Mutations in a minibinder designed against a Vibrio thiol:disulfide interchange protein

The target was a thiol:disulfide interchange protein from Vibrio.

Target sequence: AQDSMIEFKAPNEKYAITVFTDITCGYCVRLHSQIKEYNDLGITVRYLAYPRQGPQGQVADQMAAIWCSNDPKAAMHDAKVNRKTITADKDIAQCQKTIAQHYMLGHELGISGTPAIFLPNGEMVGGYLPAPQLLQRLQATQ

Starting binder sequence: MLELIVKGVDLEDVFEVMEKMIAESGVVVTDAPDLPDGESPGYIVLNVHMEEENGKFTVTIRVDDAENPRRISIFERLKEEFSKVAESVELLRR

Predicted structure:
């Protein structure tokens, strides 16, 4: 799964979190708008897809286009922040499979909503935390 | 179930109220088709759904276990805070 994540790497990484995200979810957009704040605190953010309406459908296809972009990080930003529809640069069929695999993993892990944050030790925070509160939680798990 | 229905609020005000609650009350926020379950101890998971209508937002905030005093207190505070910035706020208990 790590090879298929979209990563926003902190320049001085201390922690890496995994976030199951839906590009249409308001708090997923909020988390993304603050990505620099996470990175500045040493928190790398890695996205897995979790289109809440299912592994197939309009949102799932929009996310597949992001994953099949030549620049998935820029596409993720455009989709979430600028609300743009992304056109895939590659054959979308492989990325549709990737989105479904991410969804199935999230379902197996018990995710019921987005965003869902997984800490390096495997524990889940089942919702959005701003960067300062997430850092406090990360420090507490050491 | 506790349910707060907030109508006619700006998105920036939603974030300001909710981030204050996160900082002060041990809540986290998700958007789920069903009510949250099985979340880690130490957090109350609020199910928050937002829909835009005519430049304003309708926000629905839900949590189970309506008899829980801490959850009741959180929702009464949410009602108080959102009443300052929204056109209407309704708290429902079942």
């Amino acid at each position: 799964a790590q090879d298929s994540m979209i990563e926003f790497k902190a320049p001085n990484e201390k922690y890496a979190i995994t976030v199951f995200t839906d590009i249409t979810c308001g708090y997923c957009v909020r988390l993304h708008s603050q990505i620099k704040e996470y990175n500045d605190l040493g928190i790398t953010v890695r996205y897995l897809a979790y289109p809440r309406q299912g592994p197939q459908g309009q949102v799932a296809d929009q996310m597949a286009a992001i994953w099949c972009s030549n620049d998935p990080k820029a596409a993720m930003h455009d989709a979430k922040v600028n609300r743009k529809t992304i056109t895939a640069d590659k054959d979308i069929a492989q990325c549709q499979k990737t989105i479904a695999q991410h969804y199935m993993l999230g379902h197996e892990l018990g995710i019921s909503g987005t965003p869902a944050i997984f800490l390096p030790n495997g524990e889940m925070v089942g919702g959005y935390l701003p960067a300062p509160q997430l850092l406090q939680r990360l420090q507490a798990t050491q | 179930m506790l349910e707060l229905i907030v109508k006619g609020v700006d998105l920036e005000d939603v974030f300001e109220v909710m981030e204050k609650m996160i900082a002060e009350s041990g809540v986290v926020v998700t958007d789920a088709p069903d009510l949250p379950d099985g979340e880690s101890p130490g957090y109350i998971v609020l199910n928050v759904h937002m829909e835009e209508e005519n430049g304003k937002f309708t926000v629905t905030i839900r949590v189970d276990d309506a008899e829980n005093p801490r959850r009741i207190s959180i929702f009464e505070r949410l009602k108080e805070e959102f009443s300052k910035v929204a056109e209407s706020v309704e708290l429902l208990r079942r």

All structures and binding effects described here were computed, and none was measured.

In the first step, F15V/D31I scored far below the starting design, which remained the reference. Binder Phe15, in the first helix, had rested against target Tyr27 and Arg30. Binder Asp31, in a loop, had formed a salt bridge with target Arg52 and a backbone hydrogen bond with Thr114. The variant could not be placed reliably on the target. Losing the ring, the charge or both may have been responsible.

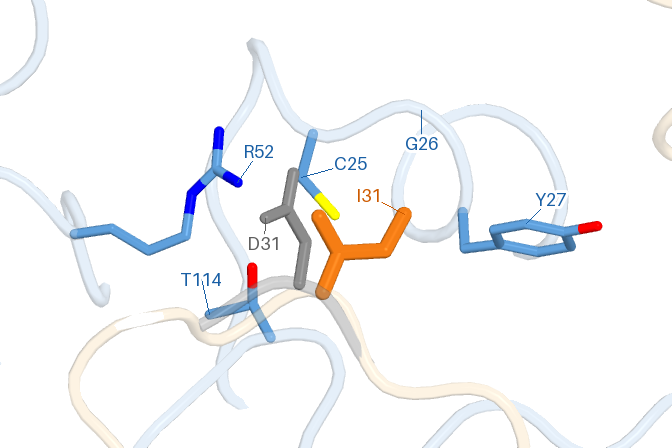
D31I, with the variant laid onto the earlier design's pose near target Tyr27, Arg52 and Thr114; the old side chain is gray, the new one orange and target residues blue. Throughout, dashed lines are the polar contacts of just the one model drawn; the description keeps to bonds found in a majority of the models.

F15L/A23G was a poorer predicted binder than the reference. Leu15 still reached target Tyr27 and Arg30, and Gly23, like the alanine before it, only grazed target Gln133. Binder Glu19 lost contact with target Pro130. Leucine offers less flat surface than phenylalanine, and glycine tends to destabilize helices, so either could have contributed.

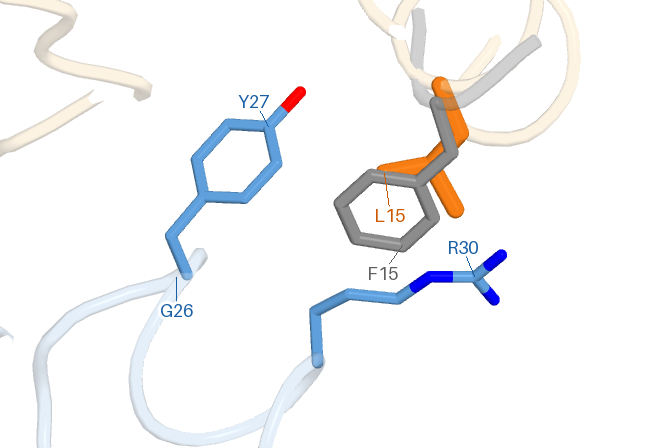
F15L beside target Gly26, Tyr27 and Arg30.

The predicted effect of V29Y/E52Q was negative. In the binder's second strand, Tyr29 kept the valine's contact with target Tyr27 and its backbone hydrogen bond with target Tyr128. Binder residue 52 remained at the fringe of target Arg83. The larger ring found no new partner, but the contacts did not explain the loss.

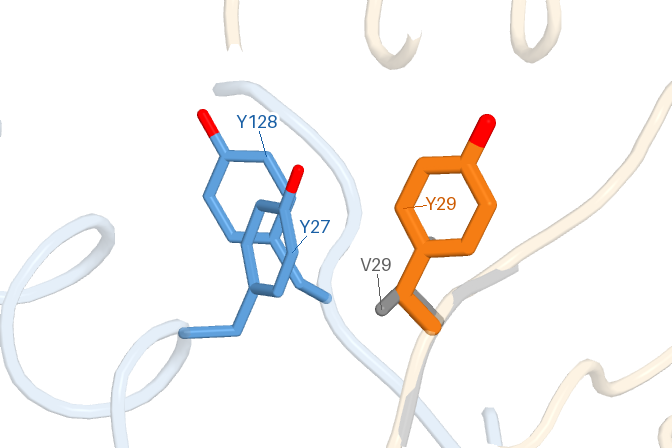
V29Y with target Tyr27 and Tyr128.

F15M/V27A underperformed the reference in silico. Met15 retained the contacts with target Tyr27 and Arg30, binder residue 27 only brushed target Leu129 before and after, and binder Val48 gained contact with Tyr27. A flexible methionine may have fitted less snugly than the ring, or the smaller alanine may have supported the strand less well.

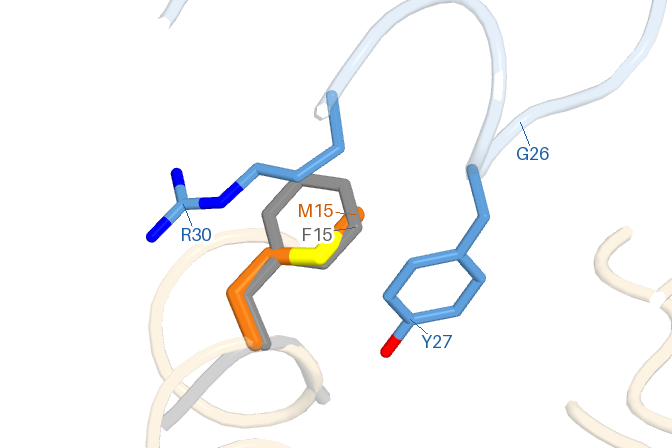
F15M near target Gly26, Tyr27 and Arg30.

I22K/E39K produced a large predicted loss, with no dependable bound arrangement. Binder Ile22 had lain on target Tyr128 and Pro130, whereas loop residue Glu39 had no consistent partner. A charge placed on that largely nonpolar patch was the likelier cause, although it was not tested alone.

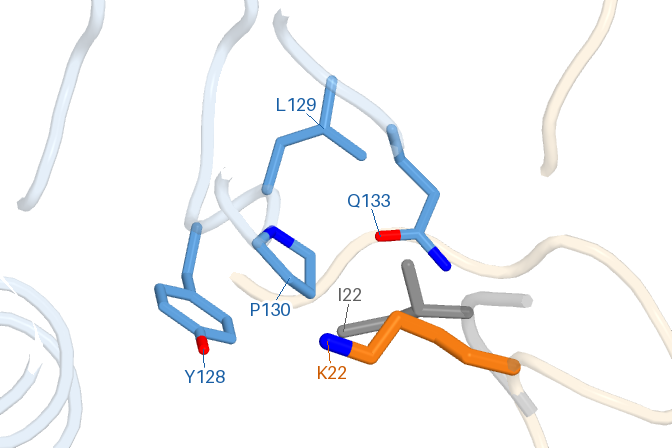
I22K facing target Tyr128, Leu129, Pro130 and Gln133.

V28K scored far below the reference. Binder Val28 had fitted against target Gly127 and Leu129, next to the backbone pairing at binder residue 29. With lysine, the model no longer settled on a convincing complex, suggesting that this close, nonpolar site could not accommodate a long, charged side chain.

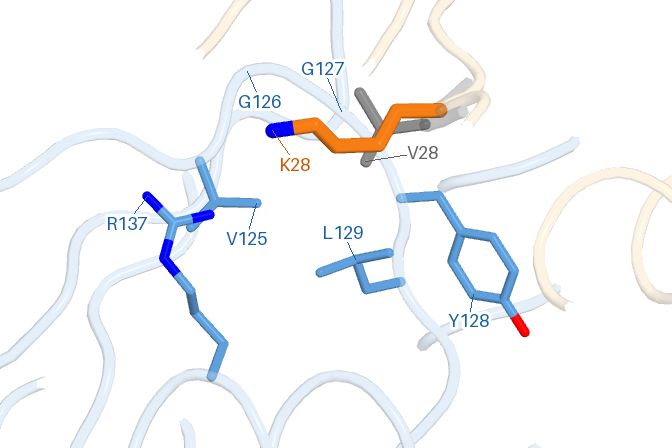
V28K along target Val125 to Leu129, with Arg137.

E39L left predicted binding essentially unchanged and was not retained. Neither glutamate nor leucine engaged the target consistently from this binder loop, so the added hydrophobic surface apparently had nothing to cover.

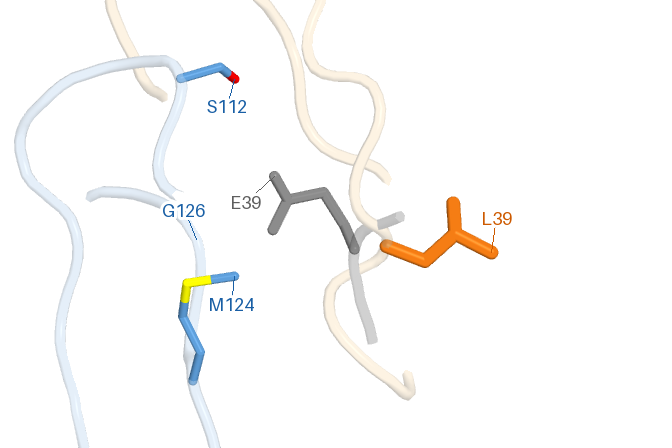
E39L with target Ser112, Met124 and Gly126.

A23V/V29I outperformed the reference in silico and replaced it. Binder Val23 made firm contact with target Gln133, which alanine had only grazed. Ile29 preserved the contact with target Tyr27 and the backbone bond with Tyr128, while binder Glu19 ceased to lie against Tyr128. Each mutation added a little nonpolar bulk that plausibly improved the fit, but their contributions could not be separated.

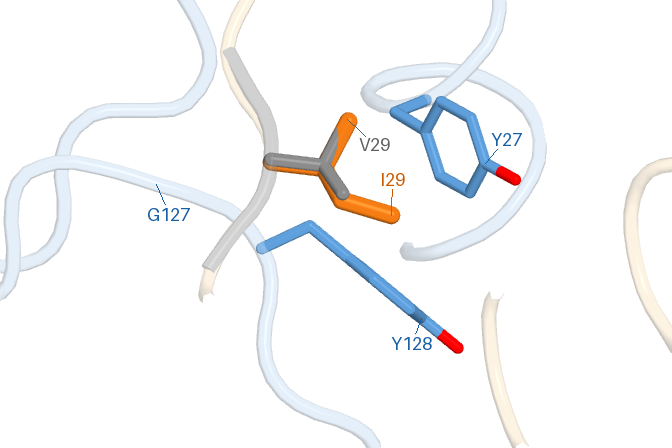
V29I next to target Tyr27, Gly127 and Tyr128.

E19P was a much poorer predicted binder than the new reference. Binder Glu19 had formed a salt bridge with target Arg30, hydrogen-bonded to Tyr128 and touched Pro130. Proline kept none of these interactions. Lacking a backbone amide hydrogen, it may also have distorted the helix that presented Phe15 and Ile22.

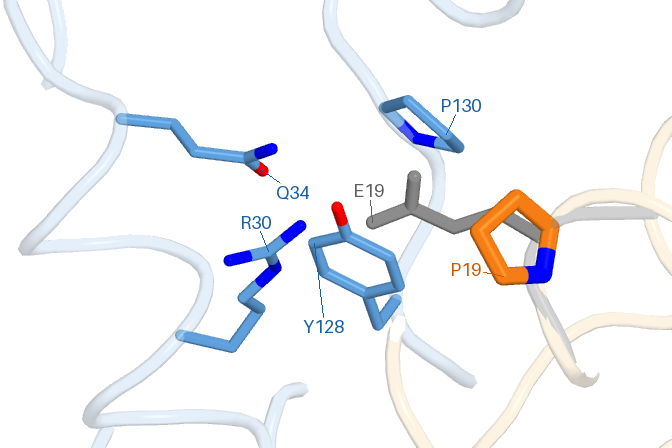
E19P opposite target Arg30, Gln34, Tyr128 and Pro130.

For I22V/A32F, the predicted effect was strongly negative. The shorter binder Val22 held on to target Pro130 but no longer reached Tyr128, which binder Glu19 now touched. In the binder loop, Phe32 pressed against target Ser112 and Gly113, where alanine had made only glancing contact. Binder Val23 lost target Gln133. Weaker helix packing or crowding at the loop could each have outweighed the added contact.

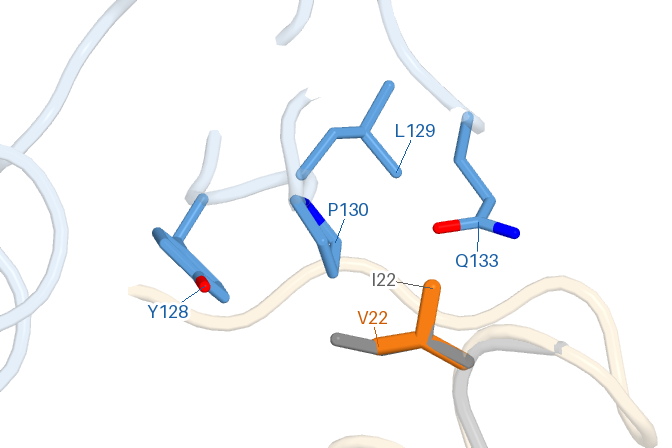
I22V with target Tyr128, Leu129, Pro130 and Gln133.

V28M/Y43F substantially underperformed in silico. Binder Met28 extended beyond target Gly127 and Leu129 to Val125 and Gly126. Binder Phe43 kept target Leu129 but lost the tyrosine's contact with Arg137. The hydrogen bond from binder Ser40 to the backbone of target Gly126 disappeared, as did the contact of binder Val23 with target Gln133. The longer methionine may have displaced its neighbors, though the missing hydroxyl could also have mattered.

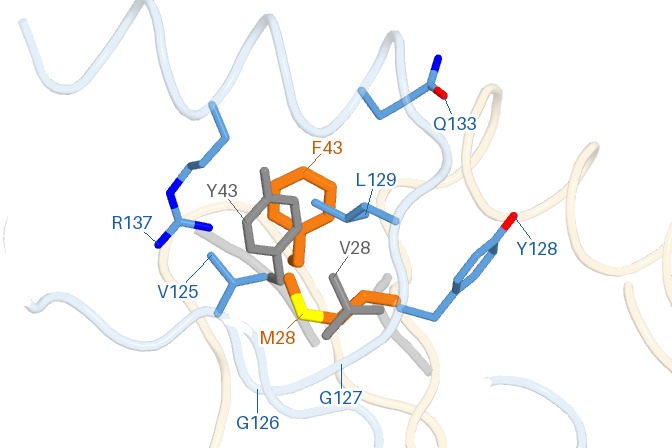
V28M/Y43F beside target Val125 to Leu129, Gln133 and Arg137.

A large predicted loss followed I29M/A32V. Binder Met29 kept the interactions with target Tyr27 and Tyr128, and Val32 moved into closer contact with target Ser112. Elsewhere, binder Glu19 touched Tyr128 and binder Val48 touched Tyr27, but Val23 again separated from target Gln133. Methionine suits a strand less well than isoleucine, and valine may have crowded the loop; the contacts alone did not account for so large a drop.

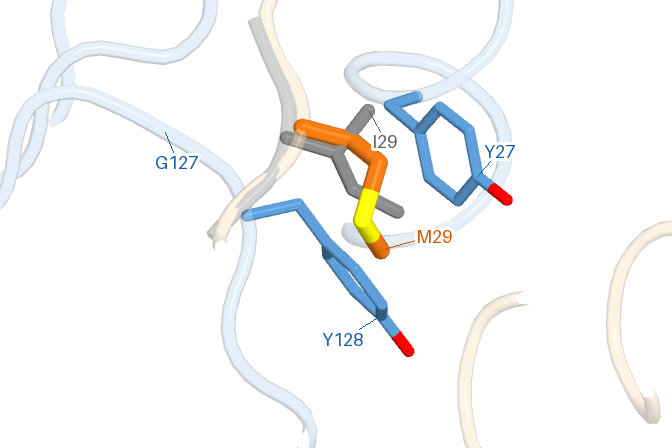
I29M with target Tyr27, Gly127 and Tyr128.

D31E/A32M scored below the reference. Binder Glu31 maintained the salt bridge with target Arg52 and the backbone bond with Thr114. It also reached target Cys25 and Tyr27 and hydrogen-bonded to the backbone of Gly26 and Tyr27. Binder Met32 leaned on target Ser112, binder Glu12 paired with target Arg30, and binder Glu19 touched target Tyr128. The loss was not evident from these contacts, although ordering longer, flexible side chains may have carried a cost.

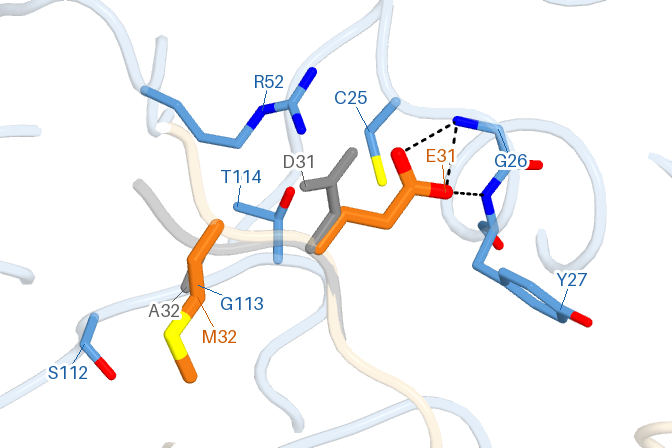
D31E/A32M among target Cys25, Gly26, Tyr27, Arg52 and Ser112 to Thr114.

F15I/S40Y was a far poorer predicted binder. Ile15 touched target Arg30 but no longer Tyr27. Binder Ser40 had hydrogen-bonded to the backbone of target Met124 and Gly126, whereas Tyr40 found no lasting partner. Binder Tyr43 took over those bonds but left target Leu129, while binder Val23 and Met50 lost target Gln133 and Gly26, respectively. Both mutations removed interactions, and the interface appeared to rearrange in response.

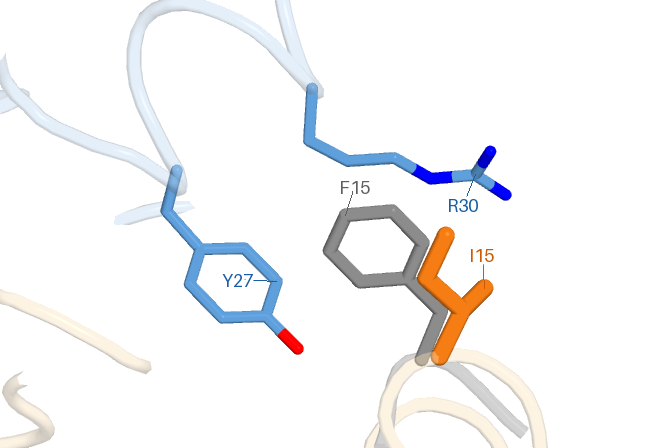
F15I near target Tyr27 and Arg30.

E19D gave a predicted gain and was carried into the reference. Binder Asp19 kept the salt bridge with target Arg30 while giving up the hydrogen bond to Tyr128 and the contact with Pro130. Those interactions were therefore dispensable in the model. The shorter acid may have held Arg30 with less loss of side-chain freedom.

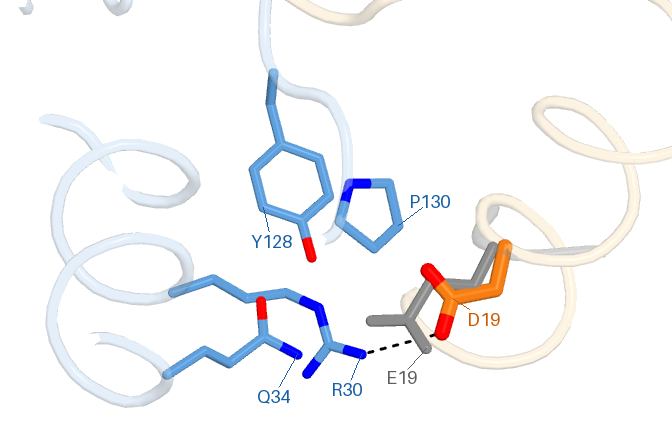
E19D with target Arg30, Gln34, Tyr128 and Pro130.

D31M/S40T scored level with the reference and was not adopted. Binder Met31 gave up the salt bridge but lay against target Cys25, Gly26 and Tyr27, while its backbone bonded to Arg52 and Thr114. Binder Thr40 kept the bond to target Gly126, lost that to Met124 and touched Val125. Binder Thr30 lost its bond to target Thr114, and binder Tyr43 left Val125. Nonpolar contact may have compensated for the lost polar interactions, so an acid at position 31 did not appear essential.

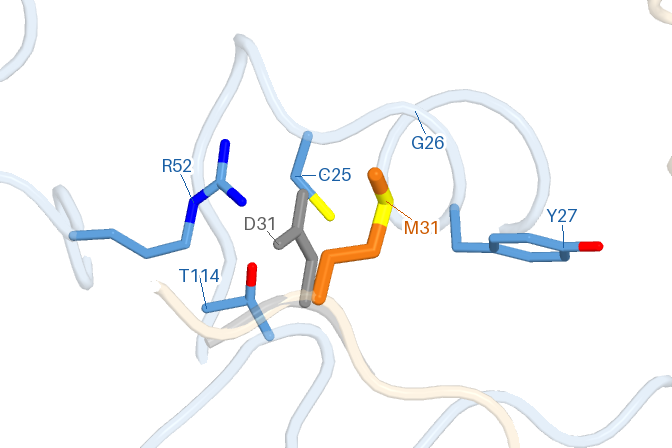
D31M beside target Cys25, Gly26, Tyr27, Arg52 and Thr114.

The predicted effect of I29G was strongly negative. Binder Gly29 preserved the backbone bond with target Tyr128 but had no side chain to meet Tyr27. Binder Ile22, Val28 and Tyr43 lost target Tyr128, Leu129 and Val125, respectively. New interactions, of binder Thr30 and Val45 with target Gly126 and of binder Val48 with Tyr27, did not compensate. Glycine probably left a cavity and loosened the strand.

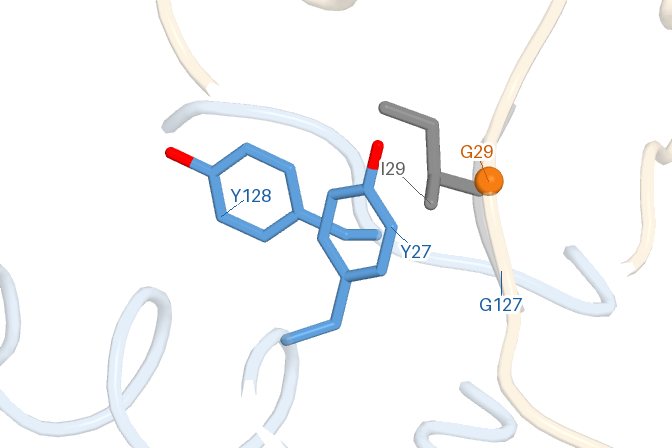
I29G with target Tyr27, Gly127 and Tyr128.

I29L/P33A brought neither a clear predicted gain nor a loss, and the reference was kept. Binder Leu29 touched both target Tyr27 and Tyr128 and maintained the backbone pairing, and binder Val48 also met Tyr27. Binder Pro33 had only skimmed target Arg52 and Ser112, whereas Ala33, with its amide hydrogen available, formed a backbone bond with Ser112. Either both mutations were tolerated or their effects cancelled.

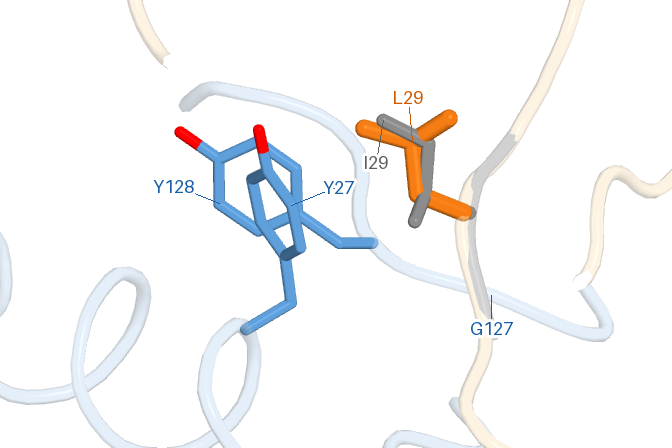
I29L against target Tyr27, Gly127 and Tyr128.

E12D/P41G scored above the reference and succeeded it. Binder residue 12 had no persistent target contact as either acid, and Gly41 retained the hydrogen bond from the proline's backbone to target Arg137. The contacts offered no explanation. Glycine may have relaxed the loop carrying Ser40 and Tyr43, but it was not tested separately.

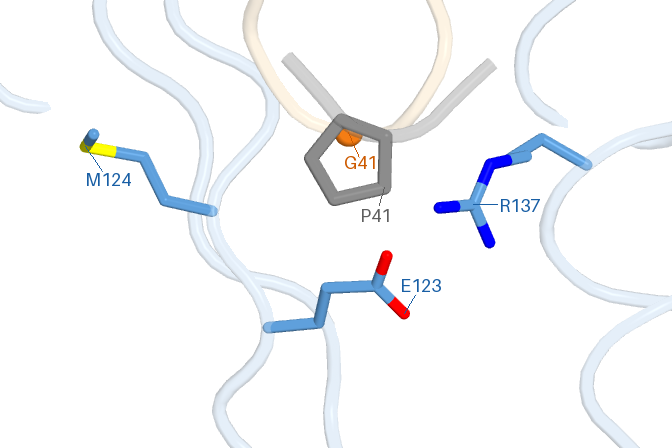
P41G near target Glu123, Met124 and Arg137.

The best design combined E12D/E19D/A23V/V29I/P41G. It was a far better predicted binder than the starting design, and its interface was modelled with confidence.

Final binder sequence: MLELIVKGVDLDDVFEVMDKMIVESGVVITDAPDLPDGESGGYIVLNVHMEEENGKFTVTIRVDDAENPRRISIFERLKEEFSKVAESVELLRR

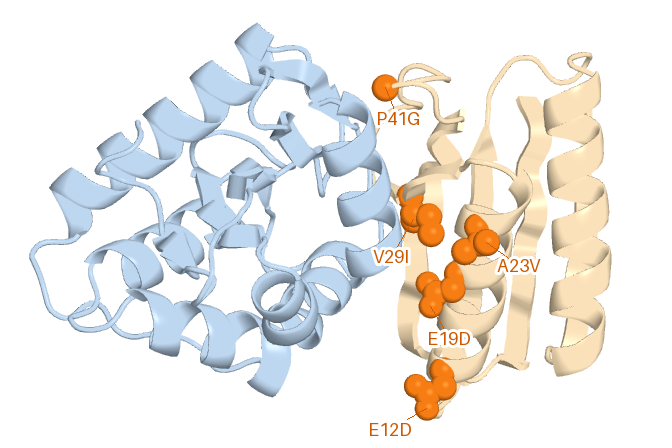
The whole final complex, with the target in pale blue, the binder in pale orange and side chains that differ from the start as orange spheres.

Overall, the predictions favored a binder strand and adjoining loop that paired backbones with target Tyr128 and Thr114, supported by closely fitting nonpolar side chains. Binder position 28 suited a compact valine against target Gly127 and Leu129. Position 29 suited a branched aliphatic residue such as isoleucine, which covered target Tyr27 together with binder Phe15, Met18 and Met50. On the helix, the favored residues were phenylalanine at 15, a short acid at 19 for target Arg30, isoleucine at 22 for target Tyr128 and Pro130, and valine at 23 for target Gln133. In the loops, the best design had Asp31 facing target Arg52, though methionine was tolerated alongside S40T. It also had a small hydroxyl side chain at 40 for the target backbone at Met124 and Gly126, and Gly41 and Tyr43 beside target Arg137.

The clearest changes to avoid, each a large predicted loss on its own, were proline at binder position 19, lysine at 28 and glycine at 29. Replacing Phe15 or Ile22, enlarging Ala32, and introducing Met28, Phe43, Tyr40, Tyr29 or Met29 also accompanied predicted losses, but only in paired mutations. Additional contacts alone did not reliably improve predicted binding.